# Reading a Nanobody Interface on a Phage Tail Assembly Protein

## The surface being covered

The binder covers a mixed surface: a helix carrying both charged and nonpolar side chains, the edge of a nearby strand, the loop leading into that strand, and a greasy patch beside the helix's far end. The target is a phage tail assembly protein from Fusobacteriaceae, and the sequence shown may be one domain of it. The binder is a nanobody, numbered sequentially along its chain.

Target sequence: MKETNETEDKNIEEKAETQPKNIKPKIELKEDKVIVTLGGPITFNGEKIGKIELDFNSITGAEICEAESESLGKFFTPLPDVNYSTAYQAAIAAKASGIPFEAILELKSKDFRVITECTKGFLLG

Starting binder sequence: QVQLVESGGGSVQAGGSLRLSCAASGRSISDYNMAWFRQAPGKERENVAVIVKVEDTEYYAESVKGRFTISRDNAKNTVYLQMNSLKPEDTAVYYCAAAEEPPYNFGRAEKYKYWGQGTQVTVSS

Co-folded model of the target and the binder:
Amino acid sequence: MKETNETEDKNIEEKAETQPKNIKPKIELKEDKVIVTLGGPITFNGEKIGKIELDFNSITGAEICEAESESLGKFFTPLPDVNYSTAYQAAIAAKASGIPFEAILELKSKDFRVITECTKGFLLG
Amino acid sequence: QVQLVESGGGSVQAGGSLRLSCAASGRSISDYNMAWFRQAPGKERENVAVIVKVEDTEYYAESVKGRFTISRDNAKNTVYLQMNSLKPEDTAVYYCAAAEEPPYNFGRAEKYKYWGQGTQVTVSS
């Protein structure tokens, strides 16, 4: 059937699947930094975010304390070991990348899970 | 505890293809970050590819990028390494490895607790 059904634009990308979905994030390691290319780029405050560079070695003790404070102020965790808190992991990722905590929280779920998993690996390492 | 057994190694002409398999038992591979490492004679063991348990995100060493593909089949509890466009420099013993902890540096062998015995790959000119 040729392309006459393109005009059925009532959510009709039908089974034709003309738009790709479920793009996985990609990870690269470069000079001890973790570079995540997002599967679902976002725009935050007018700025496009499509790649996040995590420099965990750059994080200061003050930034760790700030990340813990920000995460607890927004999402309380009852666990004594905050390193397992997804919110804390996201706040640490924000410090490691220079991307605002709020922008990390707006990442698509697949991208967010990869970002926090990498950060968890740093925190538990 | 997970046990890992590699298979599919052998001899092939340069430009050929091989598919390695890593059959796991004892635990589901879905609980692990899975990796392939290789060791050529007289060289240190090096990471080839990783498939992260979160979203099956893939990482490849630069020397194999575009030629090798890591994948896994949770139903068969098996990890694969498809190796195309093989070169004599790919000659090595290939090891499957697993880690429970999220990798901070995916290429660091000490983060992987569980290892197979290895399978030989020989690429002749």
């Amino acid at each position: 059937m040729k392309e006459t059904n393109e005009t059925e634009d009532k959510n009709i990308e039908e089974k034709a699947e003309t738009q790709p979905k479920n793009i996985k994030p990609k990870i690269e390691l470069k000079e001890d930094k973790v570079i995540v290319t997002l599967g679902g780029p976002i725009t935050f405050n007018g700025e496009k975010i499509g790649k996040i560079e995590l420099d965990f070695n750059s994080i200061t003790g003050a930034e760790i304390c700030e990340a813990e404070s920000e995460s607890l102020g927004k999402f309380f965790t009852p666990l004594p070991d905050v390193n397992y808190s997804t919110a804390y992991q996201a706040a640490i990722a924000a410090k490691a990348s220079g991307i605002p905590f709020e922008a990390i929280l707006e990442l698509k779920s697949k991208d967010f899970r990869v970002i926090t998993e990498c950060t968890k690996g740093f925190l538990l390492g | 505890q997970v046990q890992l057994v590699e298979s599919g190694g052998g001899s092939v002409q340069a430009g050929g293809s091989l598919r390695l398999s890593c059959a796991a038992s004892g635990r589901s591979i879905s609980d692990y970050n899975m990796a392939w490492f290789r060791q050529a004679p007289g060289k240190e063991r090096e990471n080839v590819a990783v498939i992260v348990k979160v979203e099956d995100t893939e990482y490849y060493a630069e020397s194999v990028k575009g030629r090798f593909t890591i994948s896994r089949d949770n139903a068969k509890n098996t990890v694969y390494l498809q190796m195309n466009s093989l070169k004599p420099e790919d000659t090595a013993v290939y090891y499957c490895a697993a880690a429970e902890e999220p990798p901070y540096n995916f290429g660091r062998a000490e983060k992987y607790k569980y290892w197979g015995q290895g399978t030989q790959v020989t690429v002749s000119s």

Computation supplies both the structures and the verdicts below; nothing here is a measured affinity.

In the starting model, CDR2 of the binder spans two regions. Its Val54 and Glu55 face the target helix around Arg113, Val114 and Glu117, with Glu55 forming a salt bridge to Arg113. Its Asp56, Thr57, Glu58 and Tyr59 run along target residues Lys24 to Leu29. From CDR3, Pro102 rests on the helix near Lys120, Tyr104 reaches Phe56 and Phe122, and Phe106 covers Ile27 and Leu29. This design is the first baseline.

## CDR2 between helix and strand

The first variant is V54I + Y59F. The model says this pair weakens the interface with the target. In the baseline, Val54 touches Arg113, Val114 and Glu117, while Tyr59 lies against Leu29. Neither replacement has a reliably predicted placement. Both changes are chemically mild, and the contacts do not explain the loss. The baseline stays.

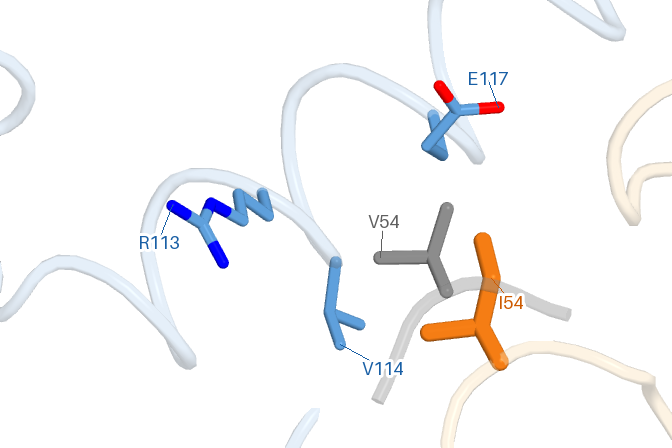
Close-up of V54I beside target residues Arg113, Val114 and Glu117, with the old side chain gray, the new one orange and the target's residues blue. Throughout, dashed lines are the polar contacts of just the one model drawn; a bond that most other predictions lack is treated as absent in the text.

Next comes V54Q + T57V + K111H. If the binder undergoes these substitutions, its complex with the target is predicted to form less readily. Val54 has its helix contacts, Thr57 touches Lys26 and Ile27, and Lys111 only grazes Gly125. None of the three new side chains settles into a dependable position. Polar Gln may suit the contact with Val114 poorly, but the three changes are not separated here. The baseline is again unchanged.

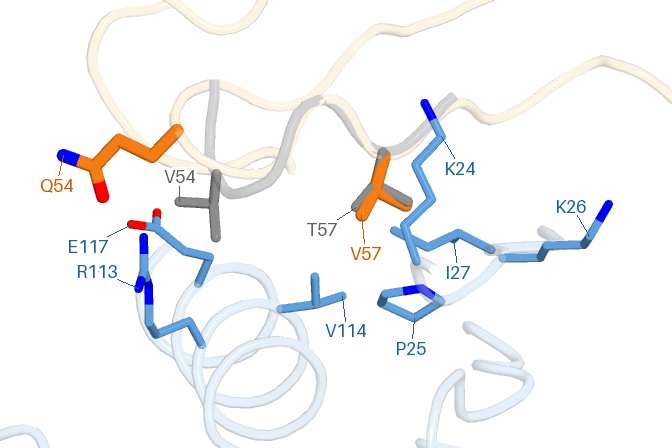
Close-up of V54Q and T57V near target residues Lys24 to Ile27, Arg113, Val114 and Glu117.

The following variant is T57V by itself. Predicted outcome of T57V: it stabilizes the complex with the target. Thr57 touches Lys26 and Ile27; Val57 keeps both and adds Pro25 and Val114. A likely reason is that a fully nonpolar side chain suits these neighbors better than one carrying a hydroxyl. T57V is carried forward into the new baseline.

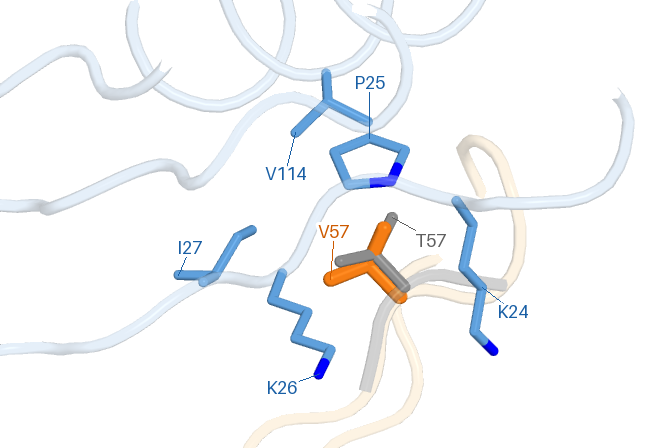
Close-up of T57V with target residues Lys24, Pro25, Lys26, Ile27 and Val114.

## CDR2 and CDR3 working together

Now consider E58Q + E101D + Y104W. Summary line: these substitutions and predicted binding to the target. Direction: downward. Glu58 loses its salt bridge to Lys24, and neutral Gln58 makes only a glancing contact with Ile27. Asp101 keeps the salt bridge to Lys120 but no longer touches Leu124, and it sits near the like-charged Glu117. Trp104 still covers Phe56 and Phe122 and adds Asn57, yet loses the hydrogen bond that the Tyr104 side chain makes to the backbone of Asp32. Lost polar pairing is a plausible cause, though no single substitution can be blamed. The baseline stands.

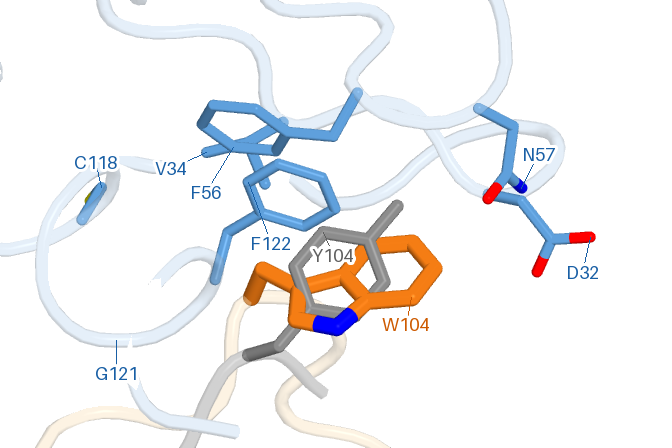
Close-up of Y104W around target residues Asp32, Val34, Phe56, Asn57, Cys118, Gly121 and Phe122.

The next variant is V52P + Y59G + Y104L. The model says this trio weakens the interface with the target. Val52 makes only slight contact with Glu117, but Tyr59 covers Leu29, and Tyr104 combines aromatic contacts with its hydrogen bond to Asp32. None of the replacements is placed with confidence. Gly59 has no side chain to cover Leu29, and Leu104 has no hydroxyl, so lost contact is a reasonable inference for the group. The baseline is retained.

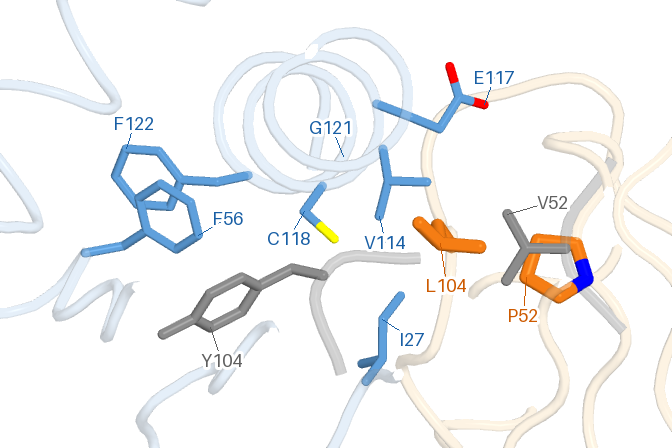
Close-up of V52P and Y104L, the variant laid onto the earlier design's pose, near target residues Ile27, Phe56, Val114, Glu117, Cys118, Gly121 and Phe122.

Then comes V57T + K111T. If the binder undergoes this pair, its complex with the target is expected to form less readily. Val57 touches Pro25, Lys26, Ile27 and Val114, and the Lys111 side chain hydrogen-bonds to the backbone of Gly125. Neither Thr has a well-defined modelled position. Restoring a hydroxyl at position 57 fits the earlier preference for Val, but shortening Lys111 may contribute too. Val57 and Lys111 remain.

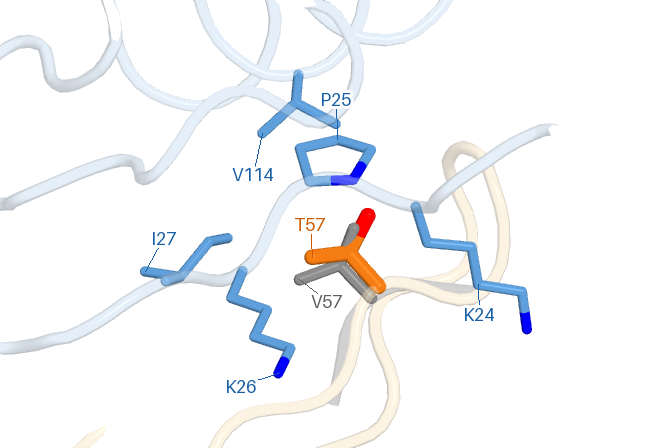
Close-up of V57T with target residues Lys24, Pro25, Lys26, Ile27 and Val114.

The next combination is Y32F + K53R + P103I. Predicted outcome of this combination: it stabilizes the complex with the target. Residue 32 has no steady target contact before or after. Lys53 just reaches Glu117, whereas Arg53 forms a salt bridge with it. Ile103 gains light contact with Cys118 and Gly121. Elsewhere, Tyr59 now touches Glu28, Lys65 pairs with Glu28, and Tyr104 reaches Val34, while Glu101 loses both Lys120 and Leu124. The new charge pair at Glu117 may help, but the substitutions were not tested separately. All three are carried forward.

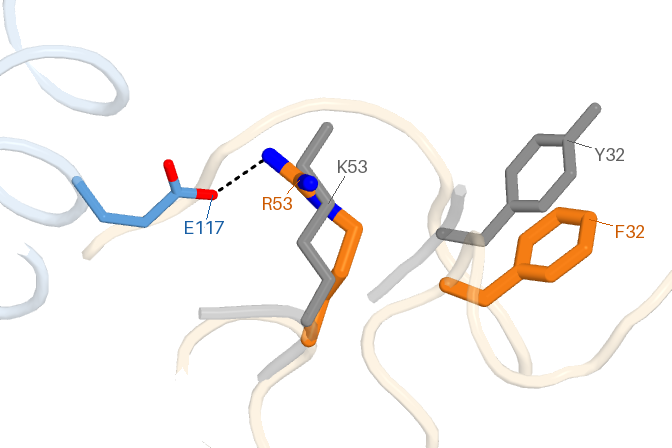
Close-up of Y32F and K53R with target residue Glu117.

The following variant is V54R + P102Q + Y104V. Summary line: these substitutions and predicted binding to the target. Direction: strongly downward. The baseline has Val54 on the helix, Pro102 against Glu117, Lys120 and Leu124, and Tyr104 among Val34, Phe56, Cys118, Gly121 and Phe122. All three new side chains lack a trustworthy placement. Val104 is smaller and not aromatic, so it probably covers less of that greasy patch, but the size of the loss belongs to the whole set. The baseline does not move.

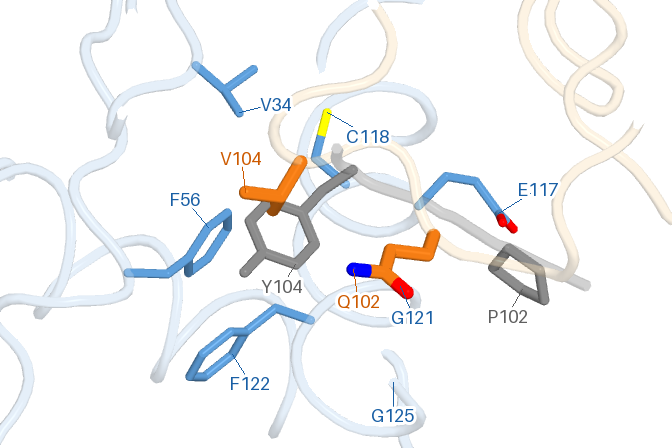
Close-up of P102Q and Y104V near target residues Val34, Phe56, Glu117, Cys118, Gly121, Phe122 and Gly125.

Next is R53K + V57T + E100D. The model says this set weakens the interface with the target. Lys53 slips back from a salt bridge to a slight contact with Glu117, and Thr57 gives up Pro25 while keeping Lys26 and Ile27. Residue 100 touches nothing steadily in either form. Weaker charge pairing and reduced nonpolar contact both fit the result, without being separable. Arg53, Val57 and Glu100 stay.

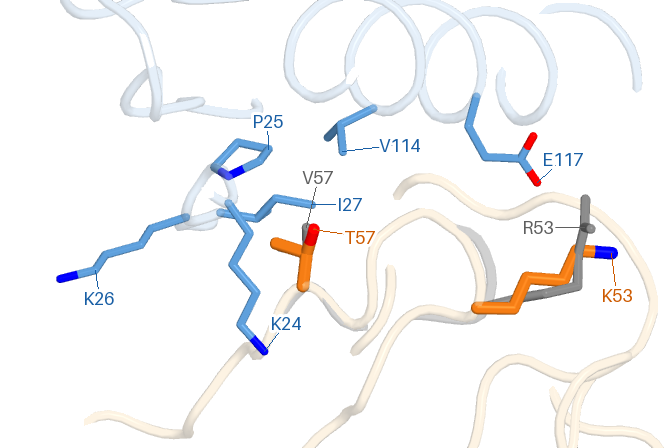
Close-up of R53K and V57T with target residues Lys24 to Ile27, Val114 and Glu117.

Another CDR2 variant is V54Y + D56M + V57T. If the binder undergoes these three, its complex with the target is predicted to form far less readily. Val54 contacts the helix, Asp56 makes a hydrogen bond to Lys24 through its own backbone, and Val57 touches Pro25 to Ile27. None of these contacts is confidently retained. Tyr54 is much bulkier than Val, which may suit the site poorly, though the other two changes could share the blame. The baseline remains.

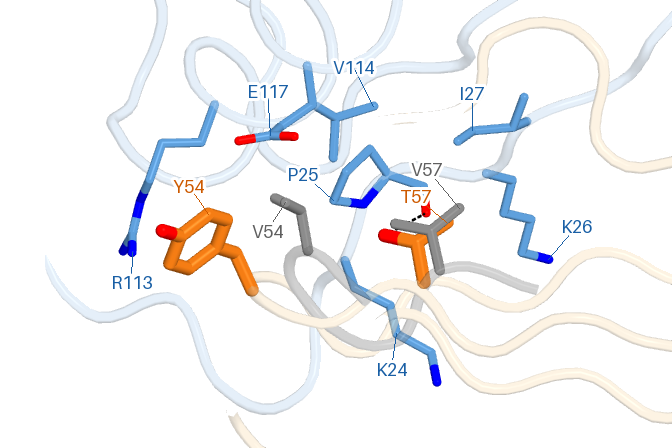
Close-up of V54Y and V57T near target residues Lys24 to Ile27, Arg113, Val114 and Glu117.

## Position 55 and the helix

Here E55Y is tried alone. Predicted outcome of E55Y: it destabilizes the complex with the target. Glu55 touches Lys110, Arg113 and Val114 and pairs with Arg113. Tyr55 keeps Lys110 and Arg113 but loses Val114 and the salt bridge. The Glu58 salt bridge to Lys24 disappears as well. Losing negative charge beside basic residues is the likely reason in this setting. Glu55 stays in the baseline.

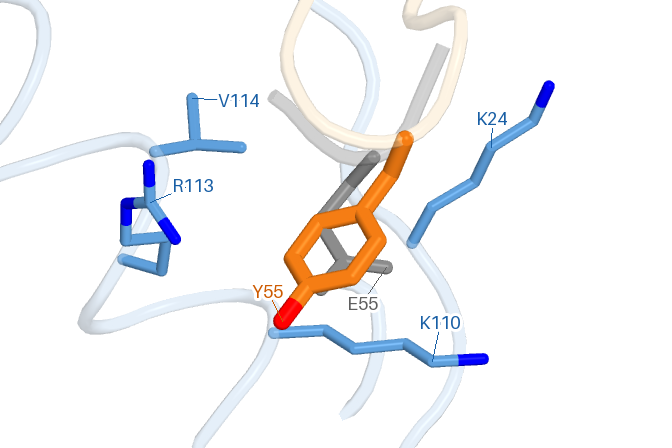
Close-up of E55Y with target residues Lys24, Lys110, Arg113 and Val114.

The same position is then changed by E55Q alone. Summary line: E55Q and predicted binding to the target. Direction: sharply downward. Gln is similar in size to Glu but neutral, so it cannot replace the salt bridge to Arg113, and its position is not confidently modelled. Loss of that charge is the simplest inference. Glu55 is kept.

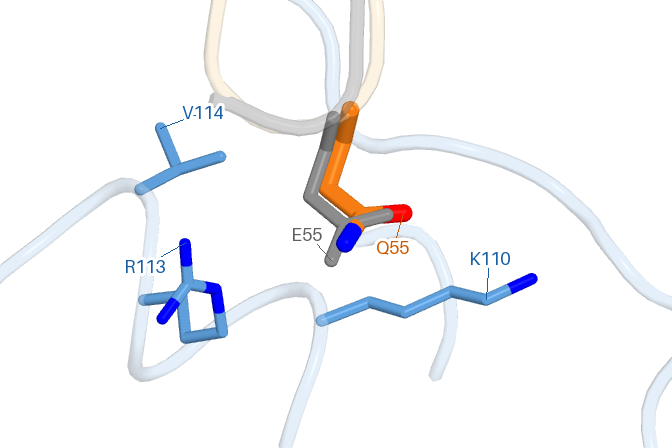
Close-up of E55Q with target residues Lys110, Arg113 and Val114.

Next comes V54Y + Y59W. The model says this pair greatly weakens the interface with the target. Val54 holds its helix contacts, and Tyr59 covers Ile27, Glu28 and Leu29; both larger replacements lack a secure placement. Excess bulk is a possible cause, but the pair does not show at which position. Both original residues remain.

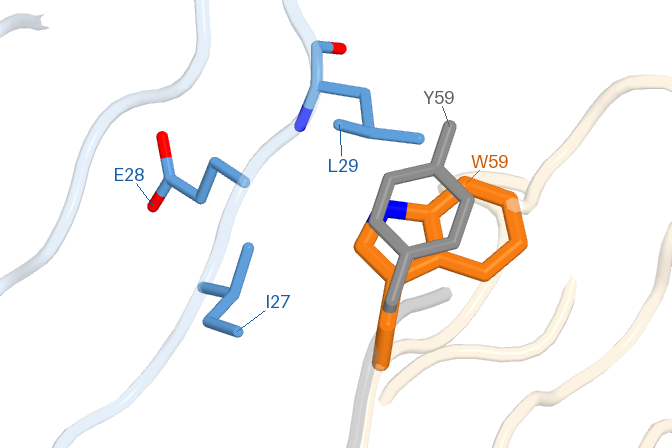
Close-up of Y59W with target residues Ile27, Glu28 and Leu29.

The next variant is V52L + E55Y + N105P. If the binder undergoes this trio, its complex with the target is predicted to form far more readily. Tyr55 contacts Lys24, Lys110 and Arg113, and its backbone hydrogen-bonds to Lys24. Leu52 touches Ile27 only lightly, as Val52 did, and Pro105 gains slight contact with Leu29. The Glu58 salt bridge is lost, and Arg53 now lies near the like-charged Arg113. The added Lys24 contacts may help Tyr55 here, but the contacts do not show which companion change makes the difference from E55Y alone. All three enter the baseline.

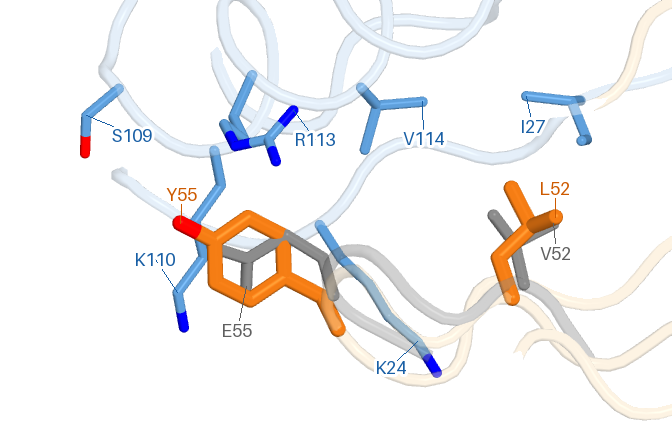
Close-up of V52L and E55Y with target residues Lys24, Ile27, Ser109, Lys110, Arg113 and Val114.

## The CDR3 edge

Finally, consider G107T + K113D. Predicted outcome of this pair: it stabilizes the complex with the target. Gly107 has no steady target contact, while Thr107 rests on Leu29. Residue 113 touches nothing steadily before or after. Glu101 gains a hydrogen bond to Tyr84 and a salt bridge to Lys120, although Arg108 loses its hydrogen bond to the backbone of Gly125. The extra side chain at 107 plausibly adds useful contact, but K113D is not isolated. Both are carried forward.

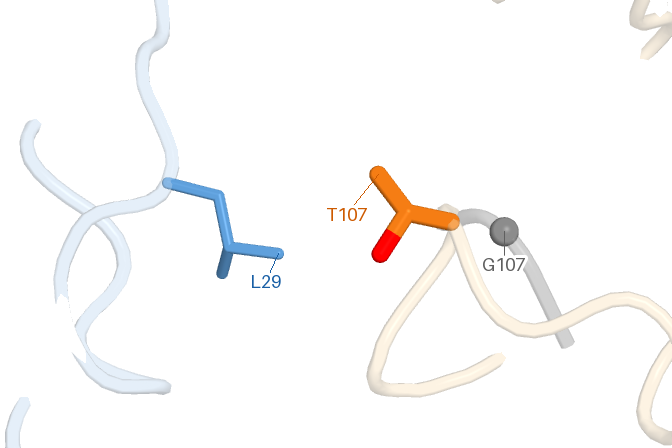
Close-up of G107T with target residue Leu29.

## The assembled interface

This last baseline is the best design overall, and its predicted binding is far stronger than the start's.

Final binder sequence: QVQLVESGGGSVQAGGSLRLSCAASGRSISDFNMAWFRQAPGKERENVAVILRVYDVEYYAESVKGRFTISRDNAKNTVYLQMNSLKPEDTAVYYCAAAEEPIYPFTRAEKYDYWGQGTQVTVSS

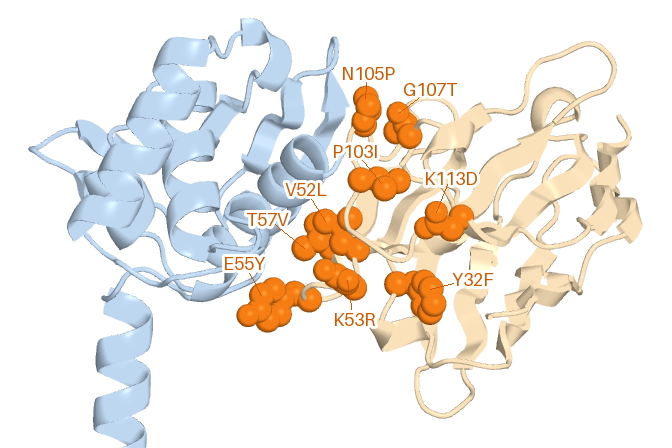
The whole final complex, with the target pale blue, the binder pale orange and the side chains that differ from the start shown as orange spheres.

## What this target wants from a binder

Against the target's helix, the predictions favor a compact nonpolar residue at binder position 54. Ile, Gln, Arg and Tyr all appear in losing variants, but always with other changes, so Val is a cautious preference. At 53, Arg is favored for its salt bridge to Glu117, again without an isolated test.

Position 55 depends on context. Glu can pair with Arg113; Tyr loses alone but belongs to a much better combination with Leu52 and Pro105. Gln alone is strongly disfavored.

Along Lys24 to Leu29, Val57 has the clearest support, since T57V improves the prediction alone. Asp56 supplies a backbone hydrogen bond to Lys24, and Tyr59 covers the strand; the changes tried at 59 all lose, but only in combinations. Glu58 can pair with Lys24, yet the final design does without that salt bridge.

In CDR3, Tyr104 is worth keeping: it joins aromatic contact near Phe56 and Phe122 to a hydrogen bond with the backbone of Asp32. Trp, Leu and Val there all sit in losing combinations. Glu101 suits Lys120, Phe106 and Thr107 cover Leu29, and Lys111 reaches the backbone of Gly125. The predictions advise against giving up these matched contacts, and against assuming that a substitution which fails alone must fail in every background.